# Fitting a minibinder to a BsuPI domain

An exposed protein surface that mixes aromatic rings with polar and acidic groups poses a chemical problem. A partner must cover the rings closely without stranding polar atoms that water would otherwise satisfy. Here that surface belonged to an intracellular proteinase inhibitor BsuPI domain-containing protein from the TACK group, and the partner was a 91-residue minibinder.

Target sequence: MMCVIGIMLIPQVYALDPLERVPIEFPRLVNAFNSPVSENVNVNQQVQIASEVTNKQGTIQDFVYIVQIRNEDNIIVSLGWSTGTLQPSQTFSQARSWTPDSPGTYTADIFVWKSFSEPEALSEGKTIKITVS

Starting binder: DNKKLEMDPELRELLEELRKAFRKAFGKDKSKRAKKIEKLFDELFKAKTKKEFKKILEEFSKELYPLVDKYGLELLKRIIDFIQYYARKYN

Predicted structure:
Amino acid sequence: MMCVIGIMLIPQVYALDPLERVPIEFPRLVNAFNSPVSENVNVNQQVQIASEVTNKQGTIQDFVYIVQIRNEDNIIVSLGWSTGTLQPSQTFSQARSWTPDSPGTYTADIFVWKSFSEPEALSEGKTIKITVS
Amino acid sequence: DNKKLEMDPELRELLEELRKAFRKAFGKDKSKRAKKIEKLFDELFKAKTKKEFKKILEEFSKELYPLVDKYGLELLKRIIDFIQYYARKYN
């Protein structure tokens, strides 16, 4: 049954929007054991900015998972990334660590591109608001 | 792809802010690469079709990427803002 079930894009079963090729799902904070962590974080508490990424395309896809952290003034205070390759329909869990050193409200932005040298977005960006005390 | 590009005001502003951030980071850099990147900015602003813009953007990204260790956080933010907006509206 293919409906896929379509959770989604049933009207587009045979074509994908460019930003739906590798969707980012379940953006969240986890600890080193992949267990959920509150979005109220202590200074010096290391967290992982995690998501599931799935290749919805019929062909293999190289990607880079990018996490940037910005403070309440929109200044980037941290940036990290991981590269990988997804087979058709494959889902991969991606995470990047961050250890806040100052209190405040932060936003983690998550992106998936083909690569830095070919910076073509494969998904809508996602965000996580993080309060550090 | 071969359709006329009518750069909306926000894309133009993001590209202008990106150029300003590039100049803050690399304005004193006299290398051939930095000069080529400035020329590619000019070409991006002058591109007349979506296909032409995309081709120039691919070359621009390829020339800019080797400088990634020297971008600084502000330039990198502007690159991300520009690329994500472009992807949403023109991808």
């Amino acid at each position: 049954m293919m409906c896929v079930i379509g959770i989604m894009l049933i009207p587009q079963v045979y074509a994908l929007d460019p930003l739906e090729r590798v969707p980012i799902e379940f953006p969240r904070l986890v600890n080193a054991f992949n267990s959920p962590v509150s979005e109220n974080v202590n200074v010096n508490q290391q967290v992982q900015i995690a998501s599931e990424v799935t290749n919805k395309q019929g062909t293999i896809q190289d990607f880079v998972y990018i996490v940037q952290i910005r403070n309440e003034d929109n200044i980037i205070v941290s940036l990290g990334w991981s590269t990988g390759t997804l087979q058709p329909s494959q889902t991969f869990s991606q995470a990047r660590s961050w250890t806040p050193d100052s209190p405040g409200t932060y936003t983690a932005d998550i992106f998936v591109w083909k690569s830095f040298s070919e910076p073509e977005a494969l998904s809508e960006g996602k965000t996580i608001k993080i309060t550090v005390s | 792809d071969n359709k006329k590009l009518e750069m909306d005001p926000e894309l133009r502003e993001l590209l202008e802010e990106l150029r300003k951030a590039f100049r803050k980071a690399f304005g004193k850099d006299k290398s051939k690469r930095a000069k080529k990147i400035e020329k590619l900015f000019d070409e991006l602003f002058k591109a007349k079709t979506k296909k032409e813009f995309k081709k120039i953007l691919e070359e621009f990204s390829k020339e800019l990427y080797p400088l990634v260790d020297k971008y600084g956080l502000e330039l990198l933010k502007r690159i991300i803002d520009f690329i994500q907006y472009y992807a949403r509206k023109y991808n």

All structures and binding effects below were computed rather than measured, so they may be mistaken.

The binder's third helix lay across the target's strands and loops. Binder I80, I83 and Q84 met the patch formed by target F111 and W113, while binder Y65 rested against target F116 and S117. Each trial mutated the reference, meaning the best design so far, and was compared with it. Mutations always refer to the binder.

## Trial 1: K4->I + Y65->M

With K4->I + Y65->M, predicted binding was reduced. Binder K4, in a loop, had made no lasting target contact, whereas Y65 had lain against target F116 and S117. The mutant could not be placed reliably, so its contacts offered no explanation.

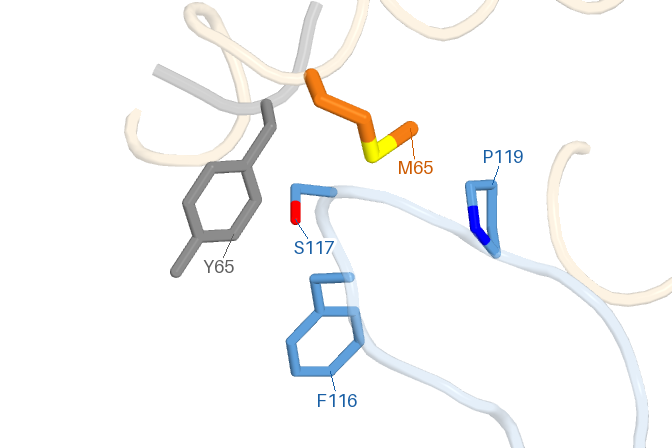
Y65->M is shown near target F116, S117 and P119, with the old side chain gray, the new one orange and target residues blue. Each close-up shows one of several predicted models, with close polar atoms joined by dashes; the text goes by what most predictions agree on, which may be fewer bonds.

## Trial 2: E74->Q + L76->M

The modelled interface improved greatly with E74->Q + L76->M. Binder E74 had no persistent partner, but glutamine, whose amide can donate a hydrogen bond, formed one to the backbone of target I76. Methionine kept the leucine's contact with target L79 and also reached target F116. Either gain could have mattered, and both mutations entered the reference.

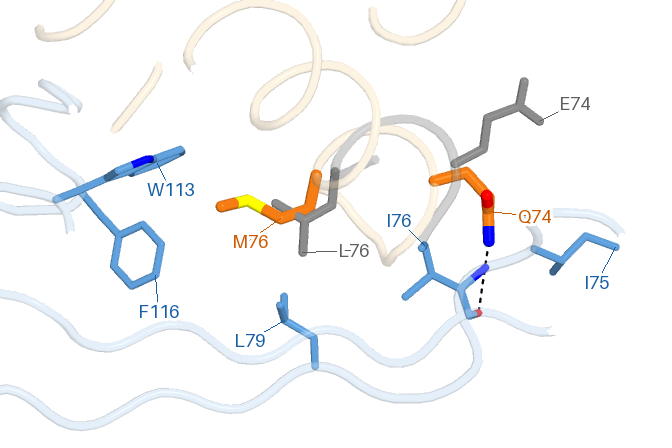
L76->M and E74->Q are shown with target I75, I76, L79, W113 and F116.

## Trial 3: Y65->M

On its own, Y65->M reduced predicted binding. Methionine still met target F116 and S117, so the partners were unchanged. In this setting, a broad aromatic ring may have covered that loop better than a flexible chain.

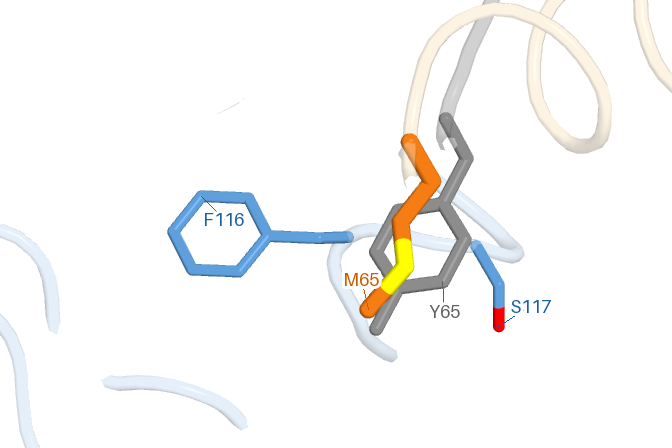
Y65->M is shown beside target F116 and S117.

## Trial 4: Y65->L + R88->K

Y65->L + R88->K made the modelled interface deteriorate sharply. Leucine retained target F116 and S117, and lysine, like the arginine, only grazed target L19 and E124. Elsewhere, binder L73 lost target L79, and binder E58 approached target E118, pairing two negative charges. These shifts may have contributed.

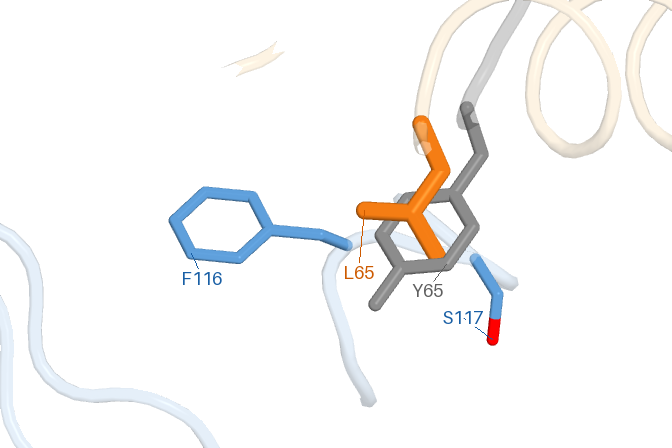
Y65->L is shown next to target F116 and S117.

## Trial 5: I83->L

Predicted binding fell steeply with I83->L. The isoleucine had sat against target W113 and P119, and the mutant had no dependable bound structure. Since these residues are isomers, the position of the branch probably mattered.

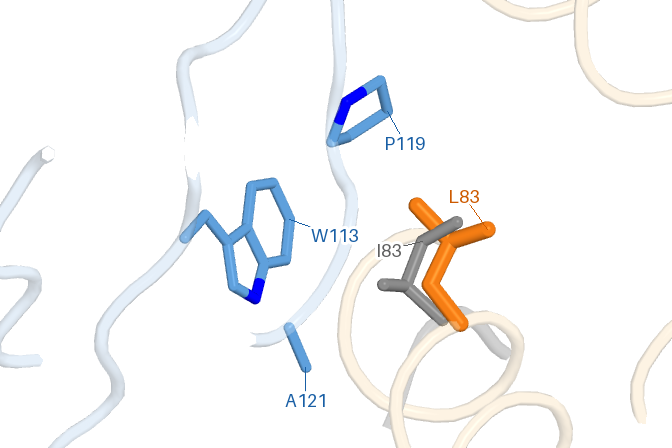
I83->L is shown among target W113, P119 and A121.

## Trial 6: Q74->W + K77->P

After Q74->W + K77->P, predicted binding was much reduced. Tryptophan gave up the hydrogen bond to target I76 and found no stable replacement. Proline touched target I76 but lost the lysine's contact with target N74, and it may also have strained the helix. A new salt bridge from binder R88 to target E124 did not compensate.

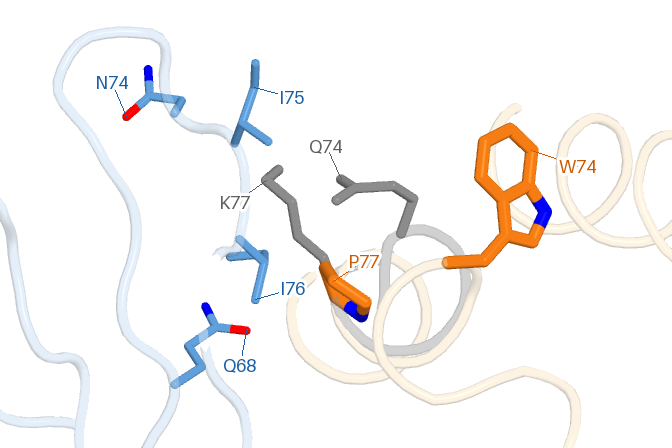
K77->P and Q74->W are shown with target Q68, N74, I75 and I76.

## Trial 7: K77->W

K77->W caused a large deterioration of the modelled interface. Tryptophan met the same target residues as lysine, N74 and I76, but binder Q74 lost its backbone hydrogen bond. The bulky ring may have disturbed the fit one helical turn away.

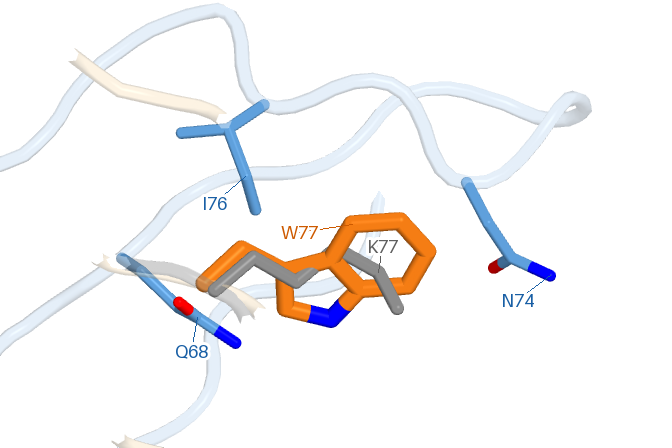
K77->W is shown near target Q68, N74 and I76.

## Trial 8: S61->Q + Q74->H + K77->G + I80->F

The combination S61->Q + Q74->H + K77->G + I80->F greatly reduced predicted binding. The original side chains had engaged target P119, N74, I76, F111 and W113. Crowding by phenylalanine or loosening of the helix by glycine was plausible, but the mutant's position was too uncertain to tell.

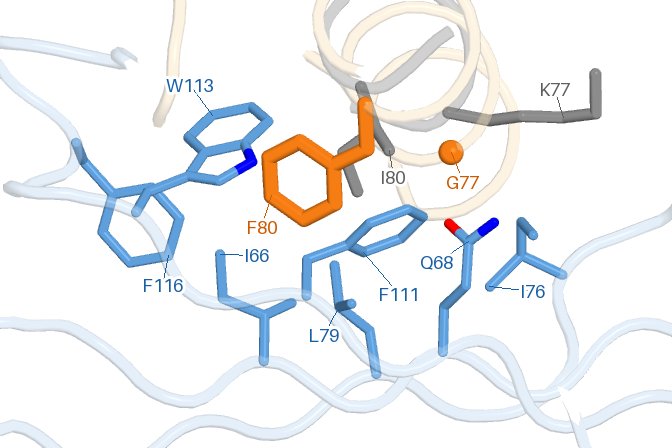
I80->F and K77->G are shown with target residues including I76, L79, F111 and W113.

## Trial 9: I79->M

With I79->M, predicted binding improved. Isoleucine had only brushed target W113, whereas methionine settled against target P119. Its longer, unbranched chain probably helped it reach the proline's nonpolar ring. M79 was carried forward.

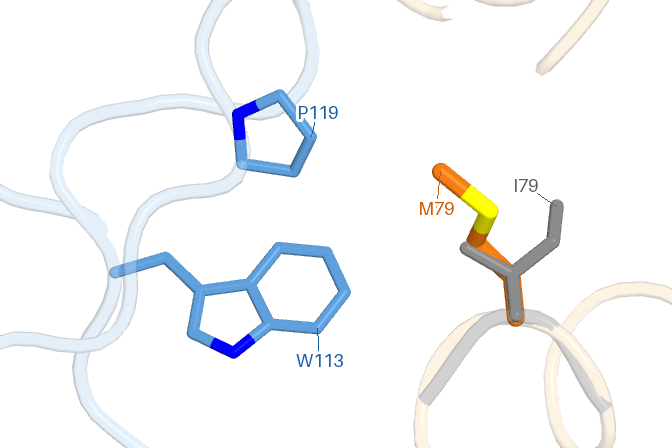
I79->M is shown with target W113 and P119.

## Trial 10: Y65->N + K77->H + M79->H + A87->S

The modelled interface deteriorated markedly under Y65->N + K77->H + M79->H + A87->S. Binder N65 kept the tyrosine's partners, but H77 lost target N74, H79 traded target P119 for W113, and M76 lost target W113. New polar links formed, including a hydrogen bond from binder S87 to the backbone of target A121. They apparently could not offset poorer nonpolar packing.

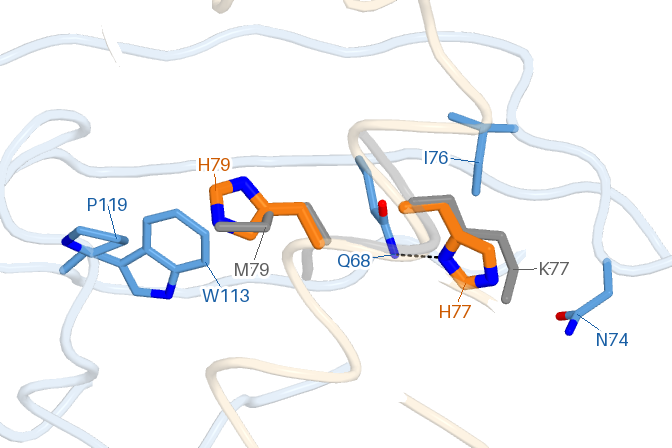
K77->H and M79->H are shown with target Q68, N74, I76, W113 and P119.

## Trial 11: I80->V

I80->V reduced predicted binding substantially. Valine still touched target F111 and W113, but with one carbon fewer it probably filled the space less well. A salt bridge gained between binder K54 and target E120 did not rescue it.

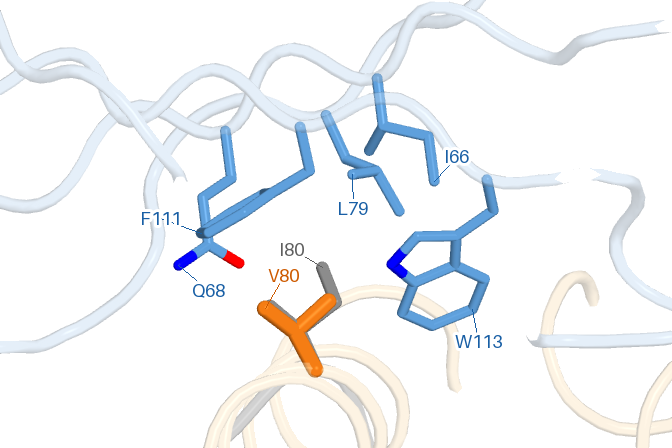
I80->V is shown among target I66, Q68, L79, F111 and W113.

## Trial 12: K77->L

A large drop in predicted binding followed K77->L. Leucine kept target I76 but lost target N74, and binder M76 slipped off target W113. The change therefore seemed to affect neighboring packing too.

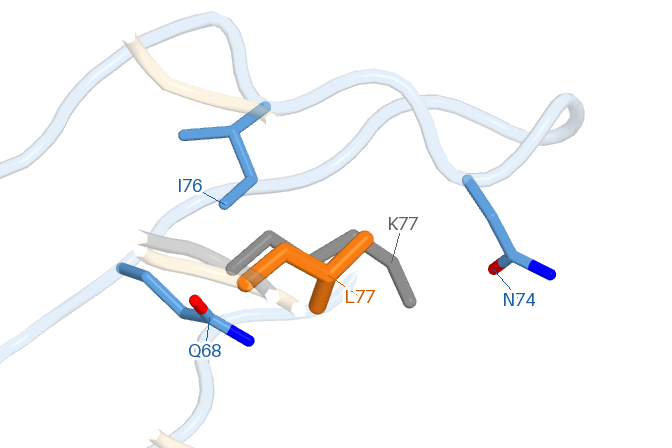
K77->L is shown beside target Q68, N74 and I76.

## Trial 13: S61->R + Y65->G + Q74->I + N91->W

S61->R + Y65->G + Q74->I + N91->W reduced predicted binding. Binder R61 stayed on target P119, and terminal W91 added target E120 to the contact with target P18. However, glycine scarcely reached target F116 and S117, I74 lost the faint touch that Q74 now made with target I76, and binder I83 left target P119. The lost packing may have outweighed the gains.

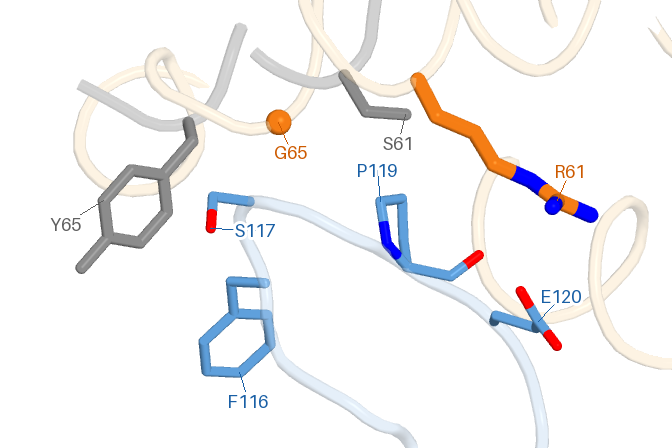
S61->R and Y65->G are shown with target F116, S117, P119 and E120.

## Trial 14: K77->T

The modelled interface deteriorated with K77->T. As with leucine, target I76 remained in contact, target N74 did not, and binder M76 lost target W113. A small polar side chain thus did not restore the neighboring fit.

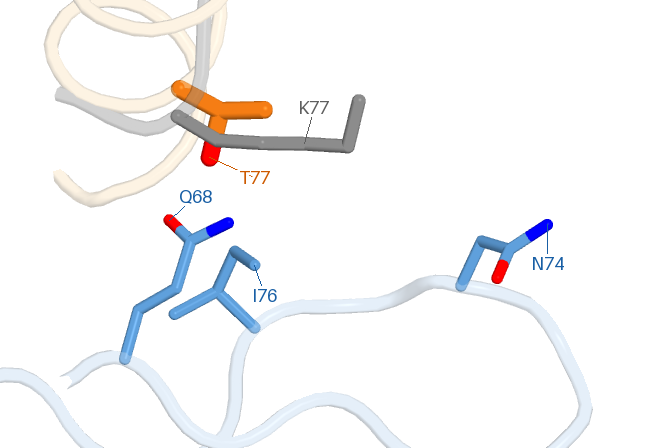
K77->T is shown near target Q68, N74 and I76.

## Trial 15: S61->T + Y65->V + Q74->I + K77->Q

Predicted binding was reduced by S61->T + Y65->V + Q74->I + K77->Q. Binder Q77 hydrogen-bonded to the backbone of target N74, while positions 61 and 74 kept similar contacts. Binder V65, M76 and M79 lost target F116, W113 and P119, respectively. Again, a new hydrogen bond seemed insufficient to replace nonpolar contact.

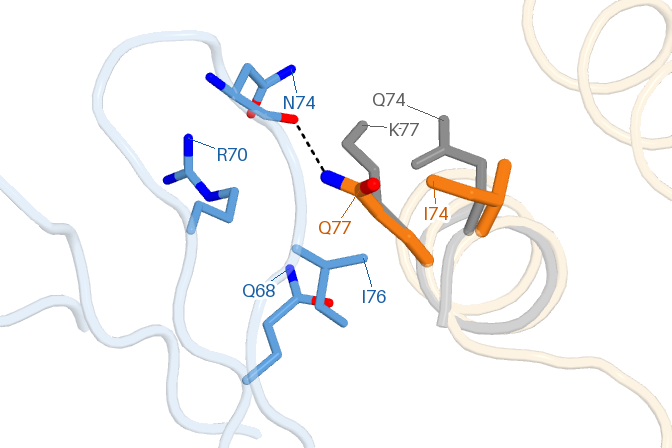
K77->Q and Q74->I are shown with target Q68, R70, N74 and I76.

## Trial 16: E63->N + Y65->M + L75->V + K77->H

Predicted binding was improved by E63->N + Y65->M + L75->V + K77->H. Binder positions 63 and 75 made no regular target contact before or after. Binder M65 kept only target F116, and H77 only target I76. Meanwhile, binder K54 formed salt bridges with target E118 and E120, though it also neared the positive target K114.

Those bridges may have helped, but no single mutation could be credited. Y65->M had reduced predicted binding when tried alone, so its effect was either outweighed or dependent on context. All four mutations joined the reference.

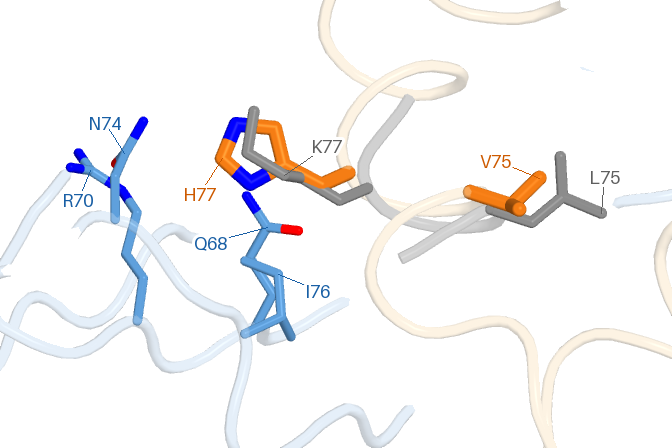
K77->H and L75->V are shown with target Q68, R70, N74 and I76.

## Trial 17: Q74->E + M76->L + H77->K + M79->I

Q74->E + M76->L + H77->K + M79->I, which restored four starting residues, made the modelled interface deteriorate severely. Binder K77 regained target N74, but E74 lost the backbone hydrogen bond, L76 lost target W113 and F116, and I79 lost target P119. This supported the joint value of the residues replaced.

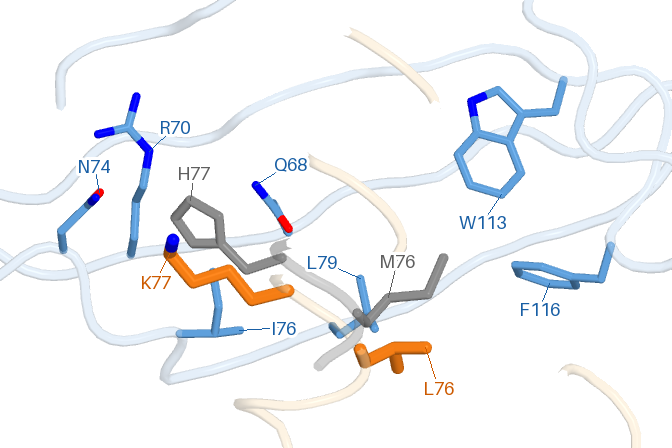
H77->K and M76->L are shown with target residues including N74, I76, L79, W113 and F116.

## Trial 18: L57->F

L57->F strongly reduced predicted binding. Phenylalanine touched target P119 as leucine had, but binder K54 and E58 both lost contact with target E118. The larger ring may have pushed this part of the helix away from the acidic loop.

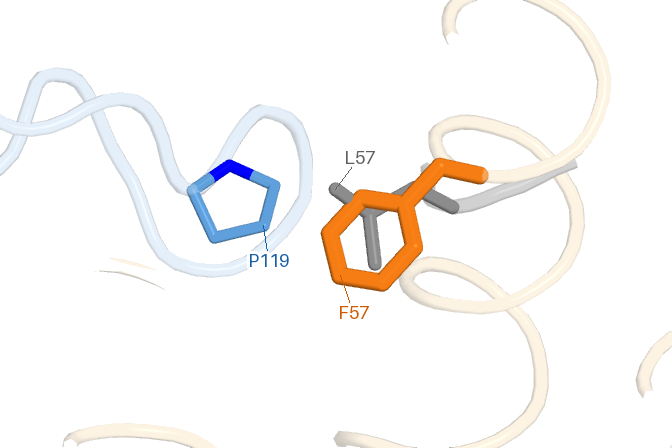
L57->F is shown against target P119.

## The final design

The best design came from trial 16 and carried E63->N + Y65->M + E74->Q + L75->V + L76->M + K77->H + I79->M. Its predicted binding was greatly improved over the start, and its interface was modelled with confidence.

Final binder: DNKKLEMDPELRELLEELRKAFRKAFGKDKSKRAKKIEKLFDELFKAKTKKEFKKILEEFSKNLMPLVDKYGLQVMHRMIDFIQYYARKYN

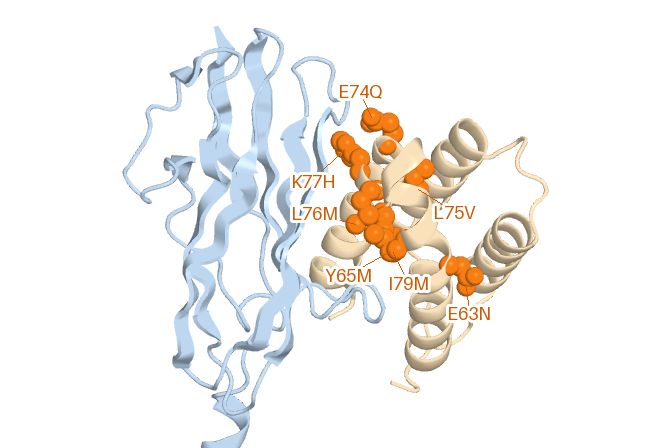
The final complex is shown with the target pale blue, the binder pale orange and side chains that differ from the start as orange spheres.

## What this target wants

The predictions favored closely fitted nonpolar side chains over target F111, W113, F116 and P119. That meant isoleucine at binder positions 80 and 83, leucine at 57, and the reach of methionine at 79 and probably 76. Around this core, the preferred model used binder Q74 and Q84 for hydrogen bonds to the target backbone, and binder K54 for salt bridges to the acidic loop.

Binder positions 65 and 77 appeared to depend on context. Tyrosine beat methionine at 65, and lysine beat tryptophan, leucine and threonine at 77, yet M65 and H77 were accepted within a combination. The predictions argued against shrinking binder I80, moving the branch of I83, enlarging L57, or giving up nonpolar packing for extra polar contacts.